# Reshaping a minibinder against a Helicobacter phage tail assembly protein

The target was a phage tail assembly protein from Helicobacter, possibly a single domain of it.

Target sequence: MSDFVYKVKRAEIRFQAELSTGEKITLSLLETNARQLQELTKESGISENLEATIKQLKENLRGERVGDFVNDLIENGSLDAFYTTMAESFKKKREAKRKNS

Starting design, an 82-residue minibinder: SDLEEELEELEEAFKEALREMKSAFDDAVDDEGDGSVADFFDFDDDDDFLDMIWQLVFHVLSVLFAFLRIELKRRKRERERQ

A model of the two together, with the target as the first chain:
Amino acid sequence: MSDFVYKVKRAEIRFQAELSTGEKITLSLLETNARQLQELTKESGISENLEATIKQLKENLRGERVGDFVNDLIENGSLDAFYTTMAESFKKKREAKRKNS
Amino acid sequence: SDLEEELEELEEAFKEALREMKSAFDDAVDDEGDGSVADFFDFDDDDDFLDMIWQLVFHVLSVLFAFLRIELKRRKRERERQ
Repeated sequence: MSDFVYKVKRAEIRFQAELSTGEKITLSLLETNARQLQELTKESGISENLEATIKQLKENLRGERVGDFVNDLIENGSLDAFYTTMAESFKKKREAKRKNS
Repeated sequence: SDLEEELEELEEAFKEALREMKSAFDDAVDDEGDGSVADFFDFDDDDDFLDMIWQLVFHVLSVLFAFLRIELKRRKRERERQ
């Protein structure tokens, strides 16, 4: 009898970014899971929720200089655009997965 | 000031957006029967629900990031007055 391994998968998007210094880096982002989203619903203070949201972003990012990248997003007011781009990418990934099922 | 008024409006918008998001998660957890949200994202055949959830999440994020932008502007004005 052979054992098999069932992999529990979170979607992951690999991307390149350019830091404010001009350095190009490679990162990836894990899709936020339901537990992470539910935890955010429990924090009703806006400043505290914002801090928790940024913490979760850093936890889901992988790669080079994650902290510097997030700080650049904050200082340049680019968090909205980043999340919009990533949300579109995850949606395309879900649609492709469904097509191949 | 004008920035403080904007921050107050964003706090009210945040409370409303978060309430909608929390309600959607609470409904999904109740349907699962064990209080776990892990199965929430196994809706391969429920794209309309997933789209609704992500719209709610994005709405909350947009309010949070608008709040951050205004708060940073407020802090910059304070530094320039020093």

All structures were computed rather than measured, as was each change's effect on binding.

The binder met the target with three helices. On helix 1, Phe14 lay across the target's Ser44, Gly45, Ile46 and Asn49, while Met21 and Phe25 covered target Leu37 and Thr41. Helix 2 rested beside target Ala34. Helix 3 ran from a salt bridge between Asp47 and target Arg98, past Trp54, to Leu64 and Phe65, which shared target Leu50 and Thr53.

Each design was made from the parent sequence, meaning the best one so far, and its changes were carried forward only if it improved on that parent.

## 1. L18M

Leu18, on binder helix 1, lay against the target's Thr41 and Ser44. With methionine there, the design was expected to be an equally strong binder. Met18 kept only target Thr41, and the binder's Met21 came away from target Leu37. The more flexible side chain apparently offered no advantage.

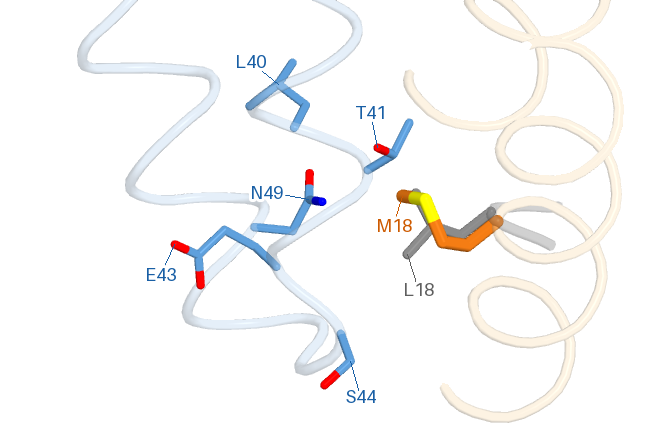
L18M near target Thr41 and Ser44, with the old side chain in gray, the new one in orange and target residues in blue. In every panel, a dashed line is a polar contact in that particular model; the discussion ignores those that don't recur across predictions.

## 2. F58D

Phe58, on binder helix 3, had no consistent contact with the target. Aspartate gave what was expected to be a stronger binder, and F58D entered the parent sequence. Asp58 found no steady partner either, and the binder's Leu72 loosened from target Ile74, so the contacts did not explain the gain.

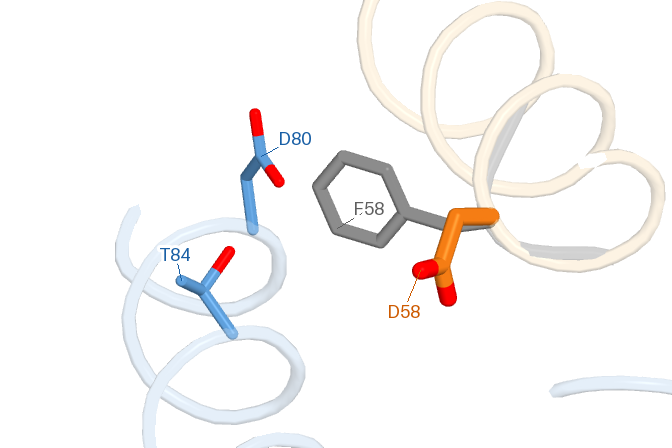
F58D with target Asp80 and Thr84.

## 3. W54Y

In the new parent, Trp54 on binder helix 3 spread over target Glu31, Leu37 and Arg94. Tyrosine was expected to make the binder neither stronger nor weaker. It hydrogen-bonded to target Glu31 and stayed against Arg94 but gave up Leu37, perhaps an even trade of hydrophobic surface for a polar bond.

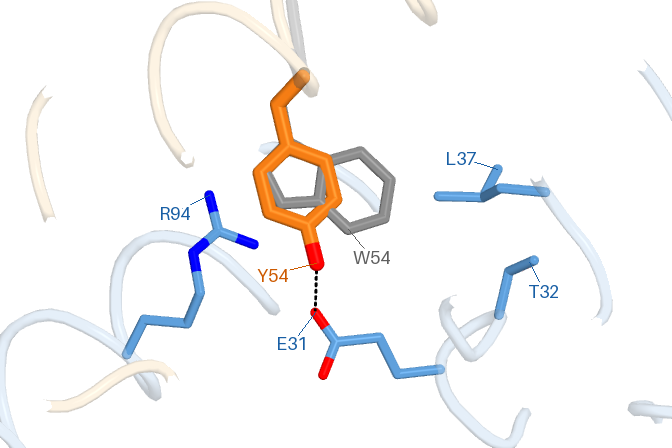
W54Y among target Glu31, Thr32, Leu37 and Arg94.

## 4. V37L+D39A

Both changes fell on binder helix 2, where Val37 touched target Ala34 and Gln38 and Asp39 had no regular partner. Predicted binding stayed about the same. The leucine met the same residues as the valine, and Ala39 remained uninvolved. The binder's Phe25 picked up target Thr41, to no evident benefit.

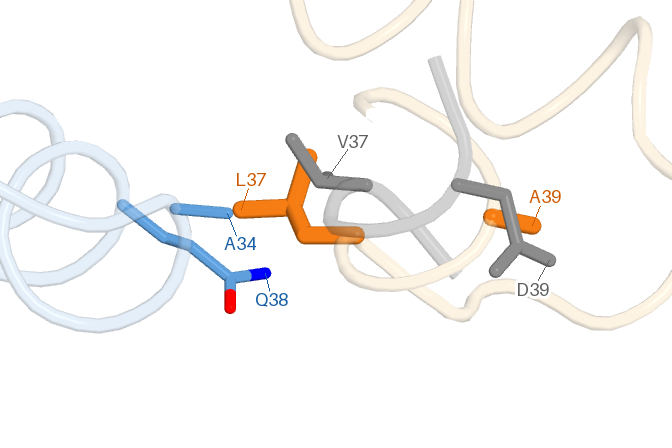
V37L+D39A with target Ala34 and Gln38.

## 5. Q55D+L72R

On binder helix 3, Gln55 made no lasting contact and Leu72 only grazed target Ile74. This design was expected to be a weaker binder.

Arg72 hydrogen-bonded to the backbone of target Ile74, while Asp55 had no partner. Salt bridges formed from the binder's Asp51 and Arg69 to target Arg98 and Asp80, respectively. However, binder Phe14 lost target Ser44, and binder Leu64 lost target Asn49 and Thr53. The lost packing may have outweighed the polar gains, though neither change could be blamed individually.

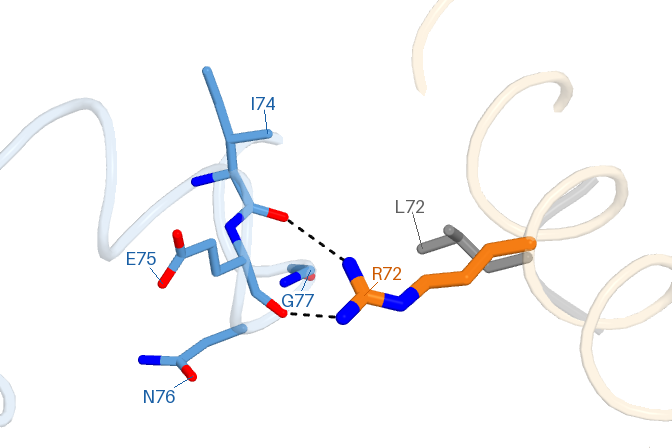
L72R near target Ile74 and Glu75, with the old binder laid onto the new pose.

## 6. D47A+F67Y

Along binder helix 3, Asp47 formed a salt bridge with target Arg98, and Phe67 leaned on target Ile46. The pair of changes left expected binding much as it was. Ala47 still touched the arginine without pairing charges, and Tyr67 kept the isoleucine. Elsewhere, binder Trp54 gained target Thr32 and binder Leu18 lost target Thr41. The salt bridge seemed dispensable, unless the tyrosine compensated.

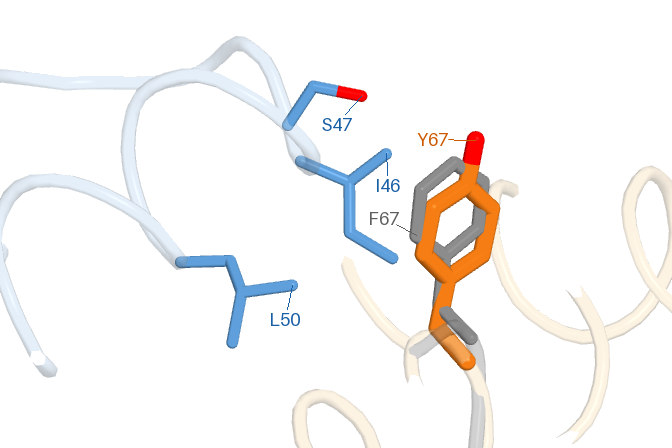
F67Y beside target Ile46, Ser47 and Leu50.

## 7. L50I+L61R

Also on helix 3, the binder's Leu50 brushed target Arg94, and its Leu61 sat against target Tyr83. The result was expected to be a stronger binder, so both changes joined F58D in the parent sequence.

Arg61 kept target Tyr83 and added a hydrogen bond to target Thr32, as a long aliphatic stem with a polar tip can. Ile50 lightly touched target Arg94 and Arg98, and the binder's neighbouring Asp51 formed salt bridges with both. On helix 1, Phe14 gained target Gly45 while Leu18 eased off target Thr41 and Ser44. The binder may have settled into a better overall fit, but the credit could not be divided between the changes.

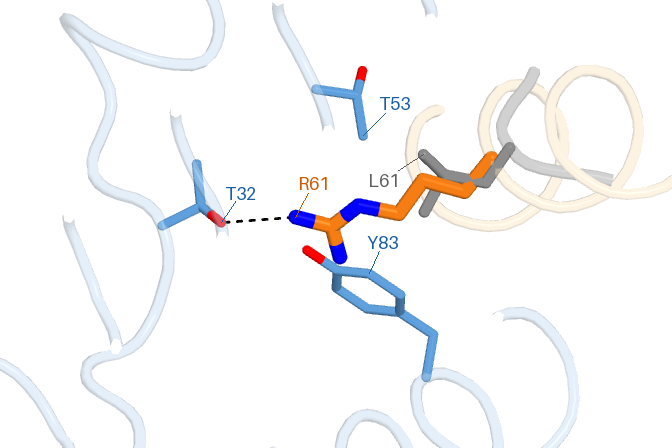
L61R with target Thr32, Thr53 and Tyr83.

## 8. F65L

Phe65 on binder helix 3 occupied a patch formed by target Leu50, Thr53, Leu79, Asp80 and Tyr83. The leucine version was expected to be a comparable binder. It retained target Leu79, Asp80 and Tyr83 but no longer reached the others, and binder Asp51 lost its bridge to target Arg94. A smaller hydrophobic side chain appeared sufficient.

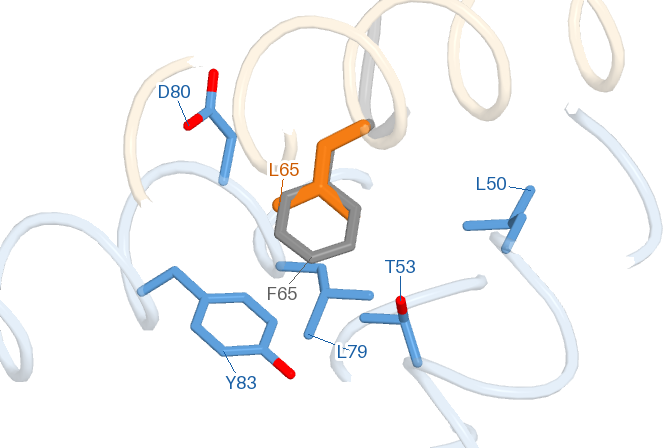
F65L among target Leu50, Thr53, Leu79, Asp80 and Tyr83.

## 9. K22E

Lys22 on binder helix 1 rested against target Thr41. Reversing its charge made no real difference to predicted binding. Glu22 touched the same threonine, suggesting that this contact relied on the side chain's carbon stem more than its charge.

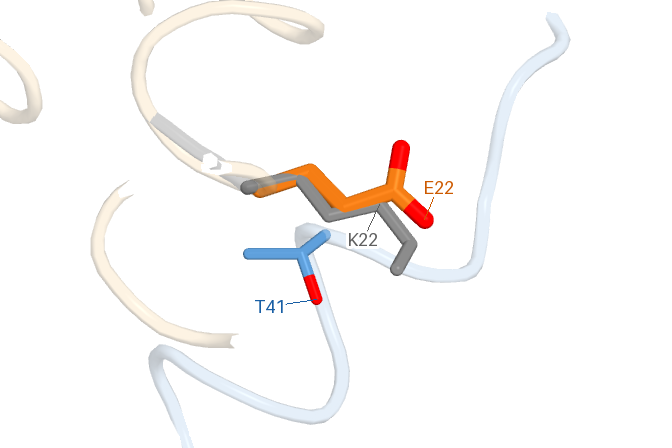
K22E beside target Thr41.

## 10. F40W

On binder helix 2, Phe40 contacted target Ala34. A binder of similar strength was expected with tryptophan. The larger ring made no consistent target contact, so the original one had probably contributed little.

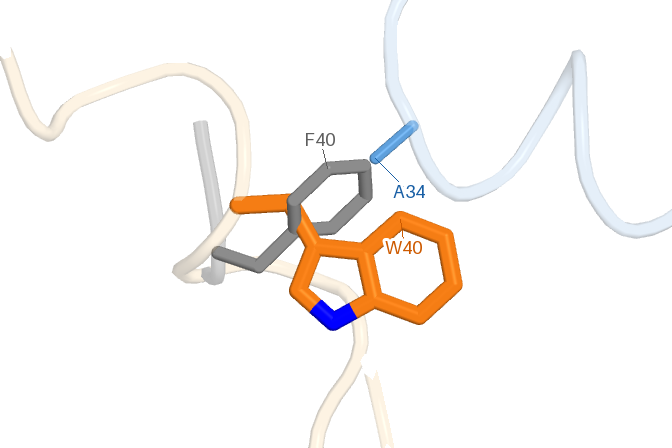
F40W with target Ala34.

## 11. L18M+K22E

These helix 1 changes were now combined. Leu18 only skimmed target Leu40, Thr41, Glu43, Ser44 and Asn49, while Lys22 lay against target Thr41. The design was expected to bind about as well as the parent sequence. Met18 took up the threonine as Glu22 drew back, and the binder's Met21 and Phe40 lost target Leu37 and Ala34, respectively. These contacts seemed able to shuffle at little cost.

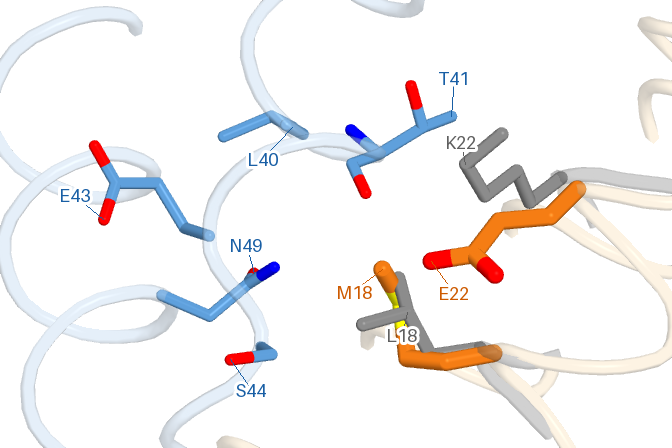
L18M+K22E near target Leu40, Thr41 and Ser44.

## 12. F41M

Phe41 on binder helix 2 had touched target Ala34 and Leu37 at the start, but had no stable contact in the current parent. Methionine left the expected strength essentially unchanged. It just reached target Ala34, presumably too lightly to matter.

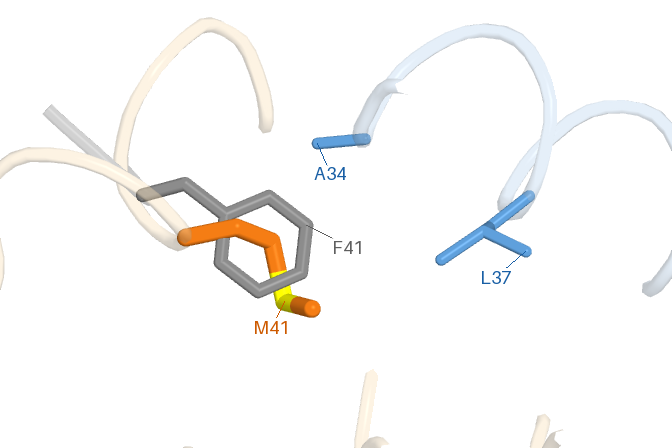
F41M with target Ala34 and Leu37.

## 13. L64Y

Leu64 on binder helix 3 nestled against Asn49, Leu50 and Thr53 of a target helix. With tyrosine, the design was expected to be a far weaker binder.

Tyr64 kept target Leu50 and Thr53, even hydrogen-bonding to the latter, but lost Asn49. Although binder Leu18 regained target Thr41, the binder's Phe14, Met21 and Asp51 lost target Ser44, Leu37 and Arg94, respectively. The long, polar-tipped ring probably fitted poorly where leucine had sat, and a hydrogen bond did not make up for it.

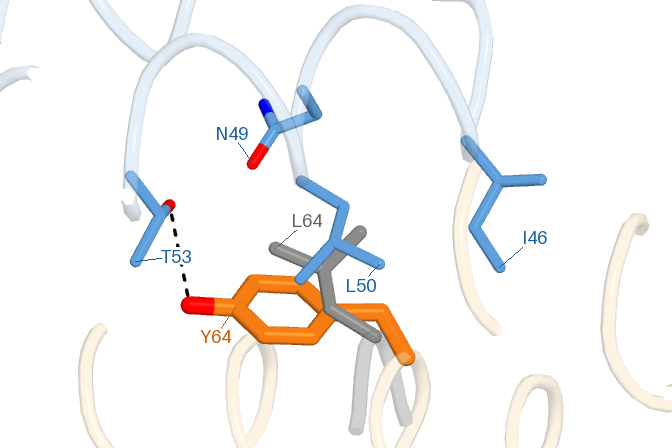
L64Y among target Ile46, Asn49, Leu50 and Thr53.

## 14. F14L

The ring of Phe14, on binder helix 1, covered the target's loop residues Ser44 and Gly45 and the adjoining Ile46 and Asn49. A weaker binder was expected from this change. Leu14 held on to target Ile46 alone, and binder Asp51 lost its bridge to target Arg94. Hydrophobic character was apparently not enough here, perhaps because a broad, flat ring could lie along the loop as a branched chain could not.

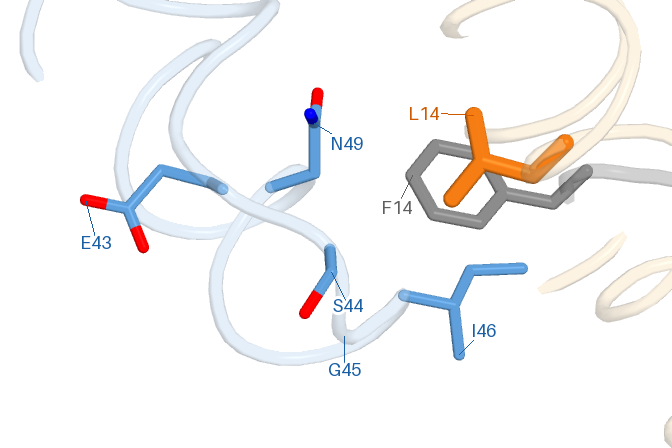
F14L beside target Ser44, Gly45, Ile46 and Asn49.

## 15. D47W

Asp47, early in binder helix 3, both lay against target Arg98 and paired with its charge. Tryptophan was expected to give an equivalent binder. Trp47 stayed against the arginine without the salt bridge, and binder Phe25 gained target Ala34. As in design 6, the negative charge looked optional.

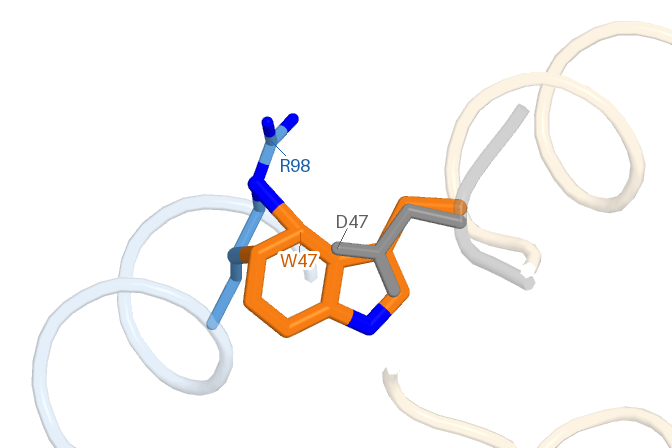
D47W beside target Arg98.

## 16. L10Q+D47L

Leu10 on binder helix 1 made glancing contact with target Ile46, and Asp47 had its bridge to target Arg98. Predicted binding held level. Gln10 remained at the fringe of the isoleucine, and Leu47 rested on the arginine. Alanine, tryptophan and leucine had now all been accommodated at binder position 47, pointing to a permissive site.

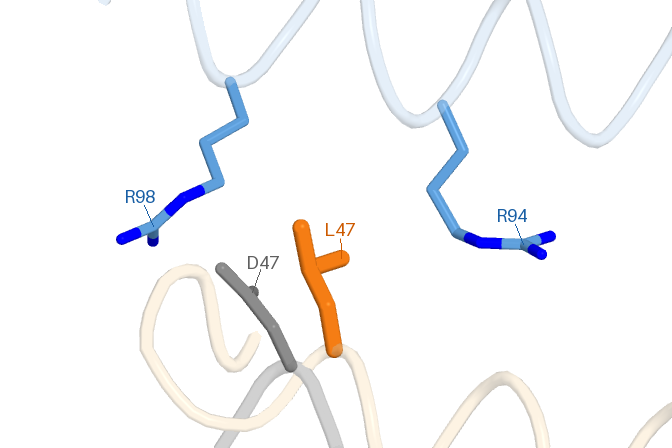
D47L with target Arg94 and Arg98.

## 17. W54Y+F65E

On binder helix 3, Trp54 covered target Glu31, Thr32, Leu37 and Arg94, and Phe65 met target Leu50, Thr53, Leu79, Asp80 and Tyr83. Changing both was expected to produce a much weaker binder.

Tyr54 was left with a hydrogen bond to target Glu31. Glu65 touched target Gly77 and Leu79 and hydrogen-bonded to the backbone of target Ser78, Leu79 and Asp80. Binder Asp58 bonded to target Thr84 but came close to the like charge of target Asp80. The binder's Asp51 and Arg61 also lost their polar links to target Arg98 and Thr32.

W54Y alone had been neutral in an earlier parent, and leucine had served at position 65. The likelier cause was therefore a charge placed at a largely hydrophobic patch, although F65E was not tried alone.

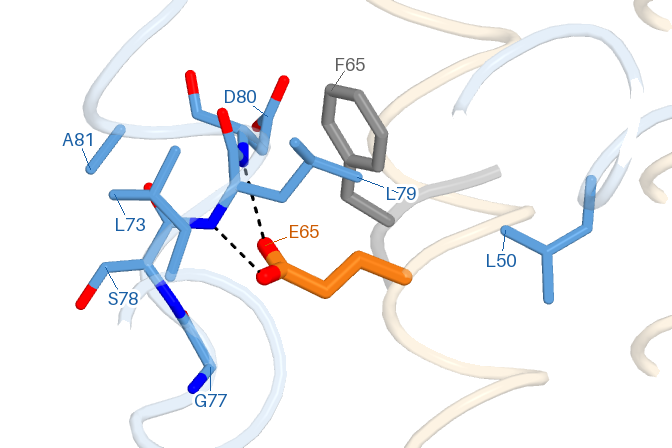
F65E near target Leu50, Gly77, Ser78, Leu79 and Asp80.

## 18. V37L+L72R

The binder's Val37, on helix 2, and Leu72, on helix 3, had only faint contacts with target Ala34 and Ile74, respectively. This design was expected to match the parent sequence. The new leucine met target Gln38, and Arg72 lay along target Ile74 and formed a salt bridge with target Glu75. Binder Phe40 lost target Ala34. Arginine thus seemed tolerable at position 72, so design 5 may have suffered from Q55D, the combination or its different parent.

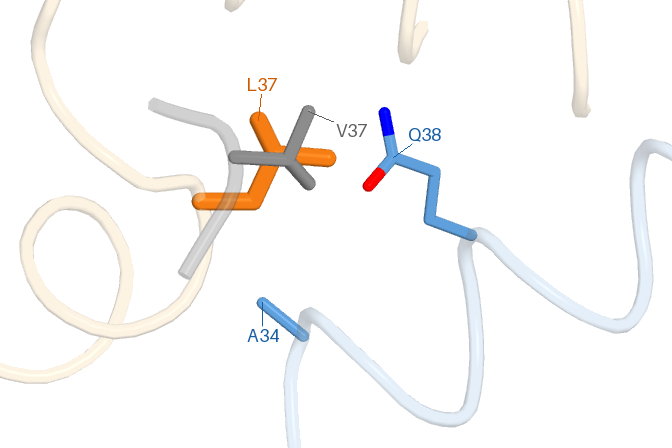
V37L beside target Ala34 and Gln38.

## 19. R61M

Arg61 on binder helix 3 hydrogen-bonded to target Thr32 and leaned on target Tyr83. Neither a stronger nor a weaker binder was expected with methionine. Met61 lost the hydrogen bond but touched target Thr53 as well as Tyr83, and among other shifts, binder Asp58 hydrogen-bonded to that tyrosine. The arginine's bond appeared replaceable, a reason for caution in crediting it with the gain in design 7.

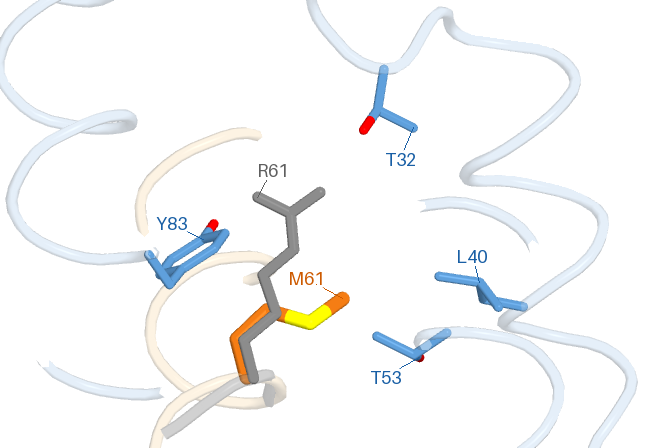
R61M among target Thr32, Leu40, Thr53 and Tyr83.

## The best design and what the target wants

Design 7, carrying L50I+F58D+L61R, was the best overall. It was expected to be a stronger binder than the starting design, and its interface was predicted with confidence.

Final sequence: SDLEEELEELEEAFKEALREMKSAFDDAVDDEGDGSVADFFDFDDDDDFIDMIWQLVDHVRSVLFAFLRIELKRRKRERERQ

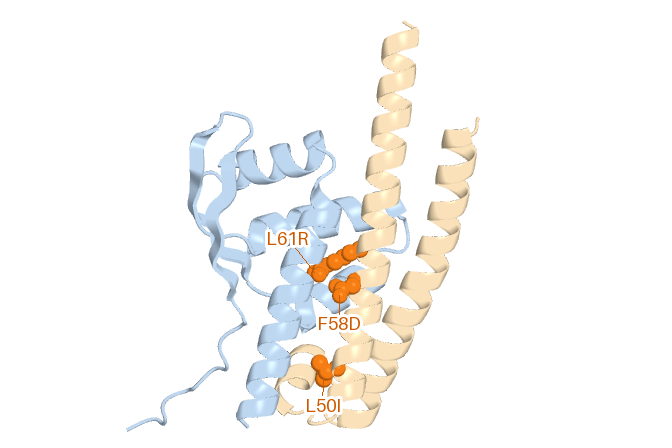
The final complex, with the target in pale blue, the binder in pale orange and the side chains of L50I+F58D+L61R as orange spheres.

The predictions favored an interface carried by binder helix 3 and braced by helix 1. They preferred phenylalanine at position 14 over the target's Ser44 to Asn49 stretch, leucine at 64 against target Leu50 and Thr53, and a hydrophobic residue at 65, either phenylalanine or leucine, against target Leu79 and Tyr83. Position 54 accepted tryptophan or tyrosine, and 61 a long side chain, arginine or methionine. Aspartate was favored over phenylalanine at 58 for reasons the contacts did not reveal, and isoleucine at 50 was supported only together with the change at 61.

Binder positions 10, 18, 22, 37, 39, 40, 41, 47 and 67 took the substitutions tried with little predicted effect. The models argued against shrinking Phe14 to leucine, against Q55D+L72R, and most strongly against tyrosine at 64 and the design with glutamate at 65. New hydrogen bonds or salt bridges appeared in several designs predicted to be weaker, so the predictions favored preserving the hydrophobic fit over adding polar contacts at its expense.